The target was an Arm DNA-binding domain-containing protein from Bacteroidales.

Target sequence: MDNLAGWQLFIIHCQLSIKSIVMDERLDFNENWNGKLNCQCFTTIRLHNPIKNCVGAIKQIYLKDRYKGDAKIMHVSRITLDQINLPMAKLDSGLLPDELRAKLRELYKSHRPNWNTQTLDFLVLEYLKDSKESRLF

Starting binder: GFASPALKKYAKKVLKDVKEIKKDAMKEAKRVLKKFPNAKYIKNFAKDFEDFADEFEKELENEADLSEKQVKTKYDDVAMMAFLLLYHLKRLQ

Computed backbone of the complex, before any changes:
Amino acid sequence: MDNLAGWQLFIIHCQLSIKSIVMDERLDFNENWNGKLNCQCFTTIRLHNPIKNCVGAIKQIYLKDRYKGDAKIMHVSRITLDQINLPMAKLDSGLLPDELRAKLRELYKSHRPNWNTQTLDFLVLEYLKDSKESRLF
Amino acid sequence: GFASPALKKYAKKVLKDVKEIKKDAMKEAKRVLKKFPNAKYIKNFAKDFEDFADEFEKELENEADLSEKQVKTKYDDVAMMAFLLLYHLKRLQ
Repeated sequence: MDNLAGWQLFIIHCQLSIKSIVMDERLDFNENWNGKLNCQCFTTIRLHNPIKNCVGAIKQIYLKDRYKGDAKIMHVSRITLDQINLPMAKLDSGLLPDELRAKLRELYKSHRPNWNTQTLDFLVLEYLKDSKESRLF
Repeated sequence: GFASPALKKYAKKVLKDVKEIKKDAMKEAKRVLKKFPNAKYIKNFAKDFEDFADEFEKELENEADLSEKQVKTKYDDVAMMAFLLLYHLKRLQ
């Protein structure tokens, strides 16, 4: 890539792609399960989406349409519903695994997932240091 | 009791490991959470971890009727809970 114009187009394309990722959609919560959204670091379990749920993605955290702060995805594990274990369930929700599975089945009922094949993303997020709402300890 | 001498020997090793993991993780939790008395989410998880580890220790000590799979699963759960607890404690600091 010796062509200066080619490098400029590549840089612009990368900037637009990065900007799009940074402007990625909000992450909405209907409940503050276990009080987790008040802590610097928290988890959530979502339907698998490798475009949206990737390490480094910045999410705008909302609880019942109330802005809580911006958080970065620090970790992603792709799991099945059956692979939800005790540590995940307790950290995410304070629930036992079967209780969390039941809640997730109801939460995603309208998507009509085939739970034999549908995977989920176990996400670990951390509020950005400058997010004003994330410092509730 | 345990179904075999091999499982009994494995359970004794697991008991030793669980005691050490619990001791080390809870020592760190107490040290960090003293500095962050309002970190209720992490305090609750630390309590859940300690309660689970304590119950598992009792099952191992009393030679409860656990299968090899159950022992391995509960041991993995203890290890993962300790890891997640220590990770969250680190991010508080």

All structures were modeled, and every effect on binding is a prediction drawn from them, not a measurement.

## Mutant 1

The binder mutations D77S, M80L and H88Y greatly reduced predicted binding relative to the starting design, which remained the incumbent. All three sites lay on helix 3, where D77 had rested against target P87, M80 against target P87 and M88, and H88 against target C41 and L91. The mutant could not be placed reliably on the target, so the loss could not be traced to any one contact.

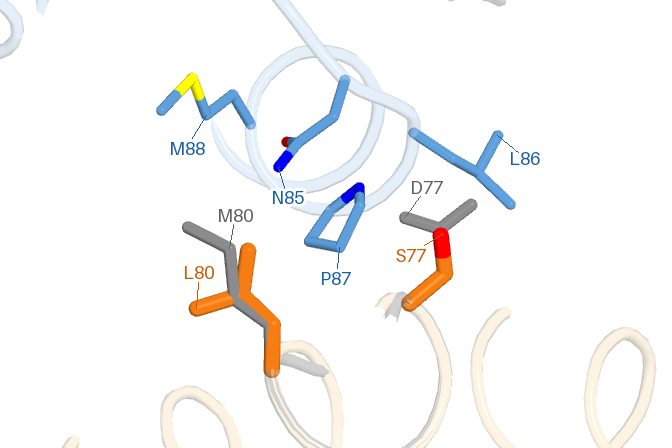
M80L and D77S, overlaid on the incumbent's pose near target N85, L86, P87 and M88, with old side chains in gray, new ones in orange and target residues in blue. Each close-up shows one of several predicted models, with close polar atoms joined by dashes; the description keeps to bonds found in a majority of the models.

## Mutant 2

M80Q and L84F, both on helix 3, improved predicted binding. Glutamine 80 gave up the contact with target M88 but stayed against P87 and formed a hydrogen bond to target N85. Phenylalanine 84 retained leucine's contacts with target P87 and L91 and also reached F122. Either the polar pairing or the broader hydrophobic contact could have supplied the gain. Both mutations were carried forward.

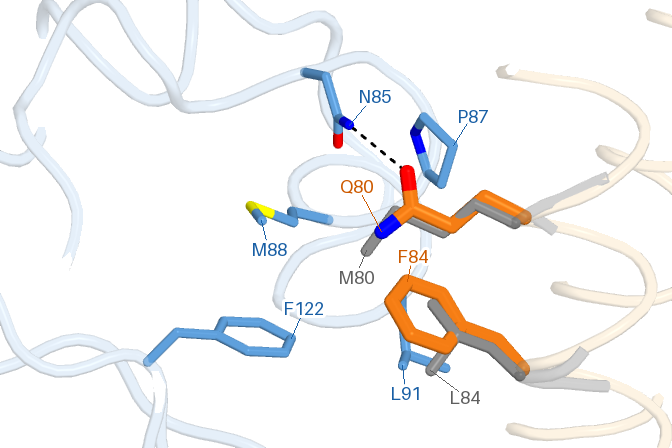
L84F and M80Q with target N85, P87, M88, L91 and F122.

## Mutant 3

D77G with M81E was strongly disfavored by the calculation. In the incumbent, both helix 3 residues touched target P87, and M81 also lay against target K90. No dependable arrangement emerged for the mutant complex. Glycine may have weakened the helix, and glutamate, although able in principle to pair with lysine, may have been a poor substitute for methionine beside the nonpolar proline ring.

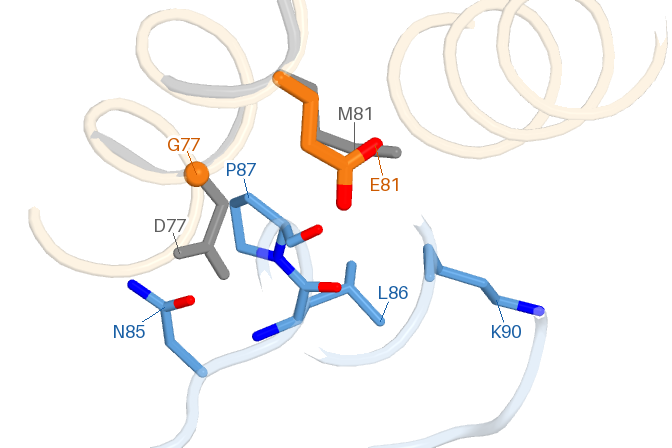
M81E and D77G, superimposed on the incumbent's pose, with target N85, L86, P87 and K90.

## Mutant 4

Together, F45I and F84I were predicted to destabilize the complex severely. Binder F45, on helix 2, had covered target K90 and L91, while F84 met target P87, L91 and F122 from helix 3. The mutant's position on the target was uncertain. Replacing both rings with shorter, β-branched side chains probably left target L91 poorly enclosed.

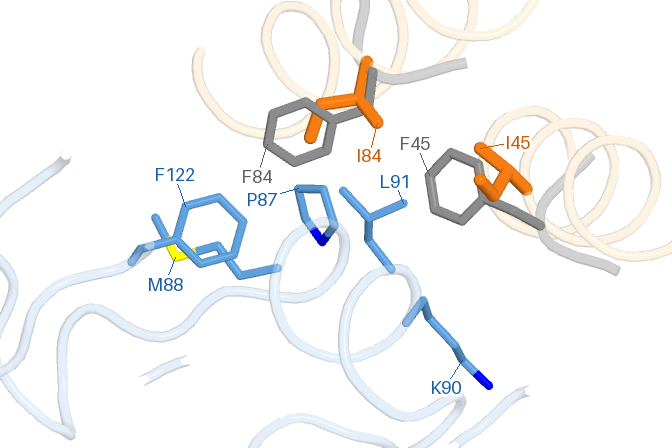
F84I and F45I with target P87, M88, K90, L91 and F122.

## Mutant 5

The mutant carrying I42F and Q93K underperformed the incumbent in silico. On helix 2, binder I42 had only grazed target C39, whereas phenylalanine settled against it. The binder's last residue, 93, made no persistent contact as either glutamine or lysine. The contacts therefore did not explain the decline.

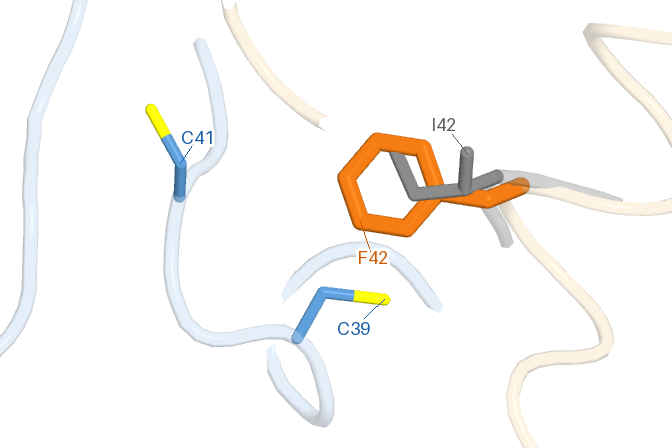
Binder I42F beside target C39 and C41.

## Mutant 6

With N44T and R91E, predicted binding was reduced. Binder R91, on helix 3, had touched target C41 and formed a salt bridge with target E126. Glutamate kept the C41 contact but put a negative charge next to E126, a likely source of repulsion. On helix 2, threonine lost asparagine's marginal contact with target N34, and a salt bridge between binder D48 and target K90 also disappeared, so the charge reversal may not have acted alone.

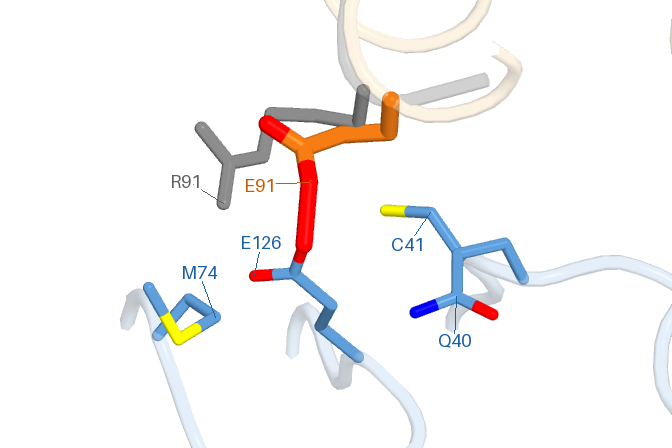
R91E with target Q40, C41, M74 and E126.

## Mutant 7

I42L combined with H88Q underperformed by a wide margin in silico. Leucine 42 lost the faint contact with target C39. Glutamine 88 remained against target C41 and L91, as histidine had, and added a hydrogen bond to the C41 backbone. These small changes did not account for so large a decline, although a flexible amide may have filled the site less well than a flat ring.

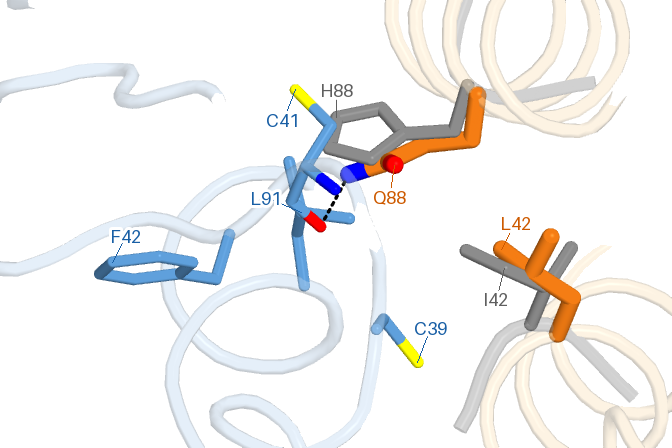
Binder H88Q and I42L with target C39, C41, F42 and L91.

## Mutant 8

R91K and L92V left predicted binding essentially unchanged, and the incumbent was retained. Lysine preserved arginine's contact with target C41 and its salt bridge to E126, while valine lost only a glancing contact with target F137. This suggested that either positive side chain could serve at binder position 91, and that its neighbor at the end of helix 3 contributed little.

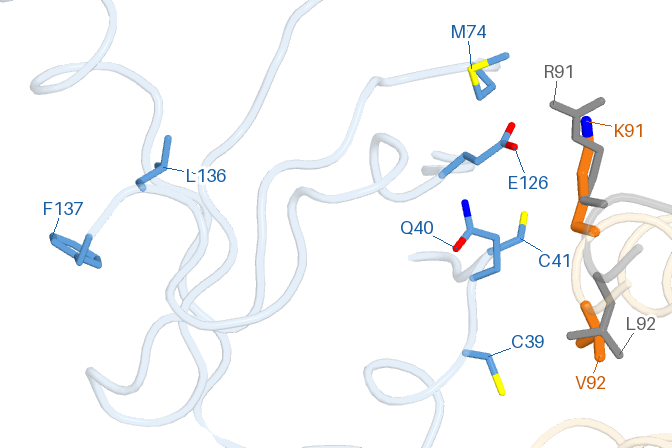
R91K and L92V near target C41, E126 and F137.

## Mutant 9

The combination of I42V, F84L and H88F was favored by the calculation. Phenylalanine 88 kept histidine's contacts with target C41 and L91 and extended to target F42 and V124. Binder Y41 also gained a contact with target F42. Valine 42, like isoleucine, only brushed target C39, and the return to leucine at 84 gave up target F122. A nonpolar ring at 88 in hydrophobic surroundings was the most plausible source of the gain, though it was not tested alone. All three mutations entered the new incumbent.

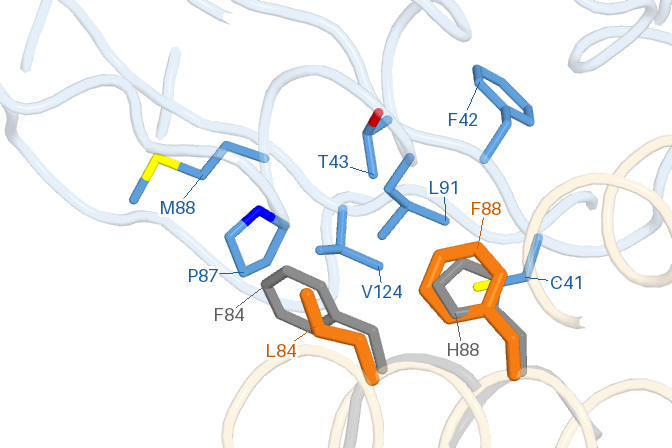
H88F and F84L with target C41, F42, P87, L91 and V124.

## Mutant 10

F52P and D77Y sharply reduced predicted binding. Tyrosine 77 spread from target P87 onto N85 and L86, but proline 52 lost phenylalanine's contact with target L86. Farther along helix 2, binder Y41 separated from target F42, and binder N44 lost the hydrogen bond it made to target N34 in the incumbent. Because proline cannot donate a backbone hydrogen bond, distortion of that helix could explain these distant losses.

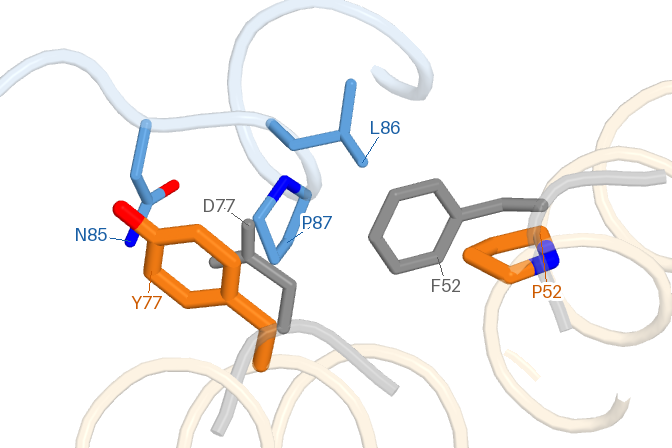
D77Y and F52P with target N85, L86 and P87.

## Mutant 11

Q80W and M81H were predicted to destabilize the complex markedly. Tryptophan lay against target P87 and M88 but lacked glutamine's hydrogen bond to N85, and histidine kept target P87 while losing methionine's contact with K90. The hydrogen bond from binder N44 to target N34 was also lost. New contacts of binder F45 with target P87 and of binder L84 with target F122 evidently did not compensate.

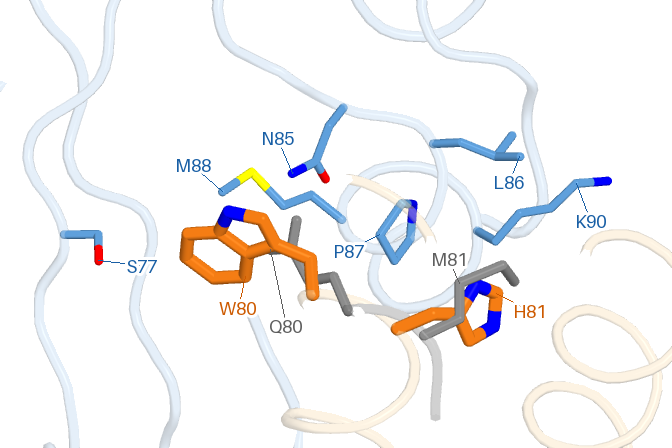
Q80W and M81H with target N85, P87, M88 and K90.

## Mutant 12

L84V with F88M was heavily disfavored by the calculation. In the incumbent, L84 touched target P87 and L91, and F88 spanned target C41, F42, L91 and V124. The mutant gave no reliable binding geometry. Shortening one side chain and removing the ring from the next helical turn may have left too little hydrophobic surface to seat helix 3.

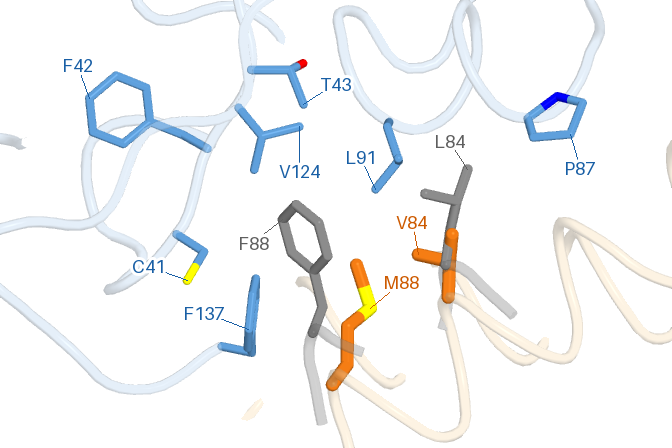
F88M and L84V with target C41, F42, P87, L91 and V124.

## Mutant 13

The E20K and L84F mutant outperformed the incumbent in silico and replaced it. Phenylalanine 84 again reached target F122 while keeping P87 and L91, now alongside binder F88. Residue 20, on helix 1, had no stable contact with the target before or after. The restored ring was thus the likelier cause, consistent with mutant 2, although an electrostatic or structural effect of E20K could not be excluded.

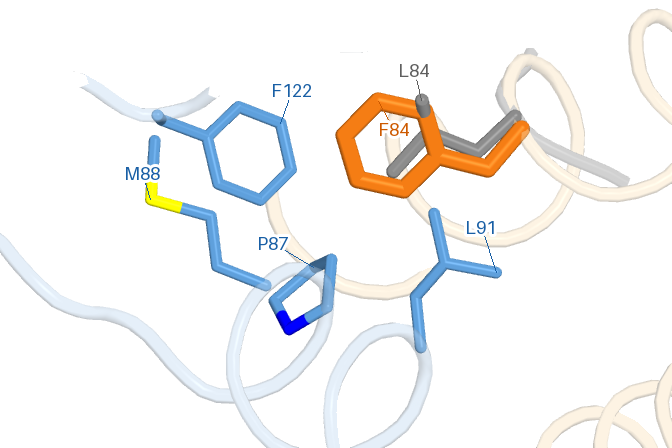
L84F with target P87, M88, L91 and F122.

## Mutant 14

After M81Q, F84Y and L92M were introduced on helix 3, predicted binding was greatly reduced. Glutamine 81 kept target P87 but lost K90, tyrosine 84 kept target P87 and L91 but lost F122, and methionine 92 lost a slight contact with target C39. The amide and hydroxyl may have been costly to bury in this largely nonpolar region, where neither gained a hydrogen bond to the target.

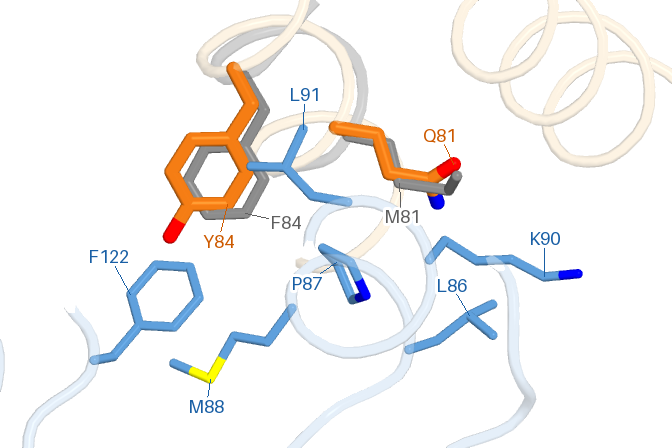
F84Y and M81Q with target P87, K90, L91 and F122.

## Mutant 15

F52L, D77Y and R91Y together underperformed substantially in silico. Leucine 52 still met target L86, and tyrosine 77 again added target N85 and L86 to its P87 contact. Tyrosine 91 lay against target C41 and E126 but could not replace arginine's salt bridge. Loss of that charge pair was a plausible contributor, in line with mutants 6 and 8, but the other two mutations may have shared the cost.

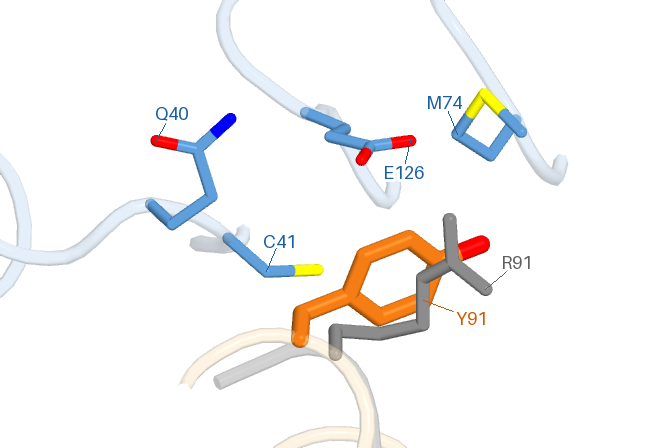
R91Y with target Q40, C41, M74 and E126.

## Mutant 16

Y41K with M81H was predicted to destabilize the complex strongly. Binder Y41, on helix 2, had nestled among target N34, K36, C39, F42 and L91 and hydrogen-bonded to the L91 backbone, while binder M81 bridged target P87 and K90. The mutant's placement was unresolved. Lysine presumably could not reproduce the ring's packing and may have been repelled by target K36, but M81H had also appeared in the disfavored mutant 11.

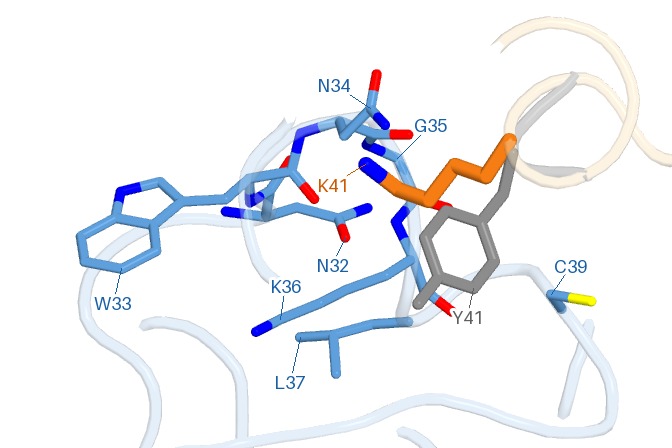
Y41K, overlaid on the incumbent's pose, near target N34, G35, K36 and C39.

## Mutant 17

F45Y, F88R and R91K produced a large reduction in predicted binding. Tyrosine 45 kept target K90 and L91 and added a hydrogen bond to the backbone of target P87, and lysine 91 maintained the salt bridge to target E126. Arginine 88, however, touched target C39 and L91 while losing C41, F42 and V124, and binder Y41 no longer packed against target F42 or L91. Since R91K had been tolerated in mutant 8, a charge in the hydrophobic site at 88 was the likeliest cause, though F45Y was not ruled out.

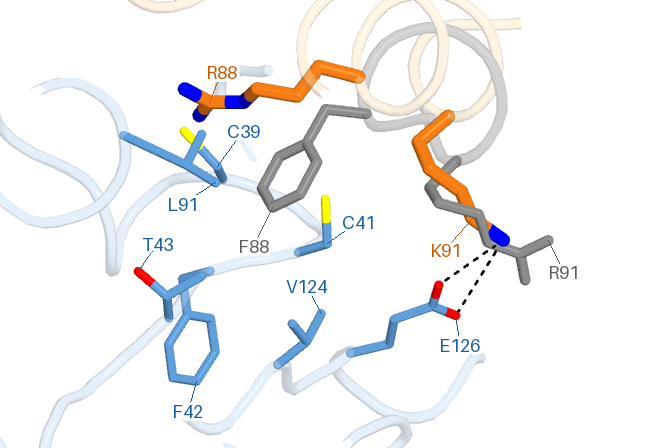
F88R and R91K with target C39, C41, F42, L91, V124 and E126.

## Final design and target preferences

Mutant 13 was the best design, with predicted binding greatly improved over the start. It carried E20K, I42V, M80Q, L84F and H88F.

Final binder: GFASPALKKYAKKVLKDVKKIKKDAMKEAKRVLKKFPNAKYVKNFAKDFEDFADEFEKELENEADLSEKQVKTKYDDVAQMAFFLLYFLKRLQ

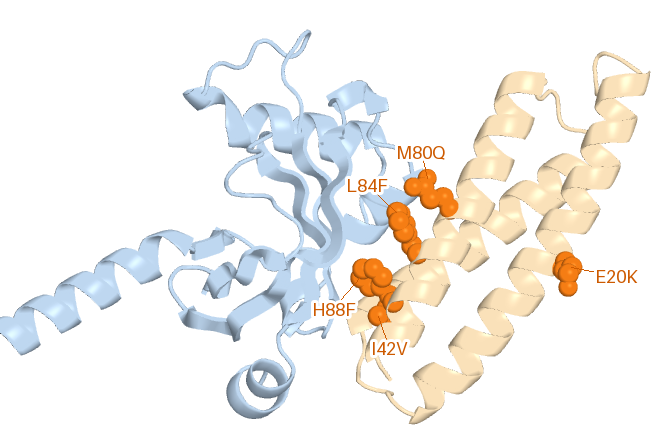
The final complex, with the target in pale blue, the binder in pale orange and the side chains that differ from the start as orange spheres.

The predictions favored a hydrophobic face on binder helices 2 and 3 surrounding target P87 and L91. Phenylalanine was preferred at binder position 84, reaching target F122, and at 88, reaching target F42 and V124. Binder Y41, F45, F52 and M81 completed this face with aromatic rings and a flexible nonpolar chain. At its edges, the favored design paired binder Q80 with target N85, binder N44 with target N34, and a positive residue at binder position 91 with target E126. Binder D48 and D77 stayed against target K90 and P87, respectively.

The calculation disfavored mutants that put charged or more polar groups into the hydrophobic face, shrank several of its side chains, placed proline or glycine within the helices, or removed the positive charge at 91. An added contact or hydrogen bond often failed to offset losses elsewhere. Because every mutant combined mutations, these preferences for individual positions remain inferences.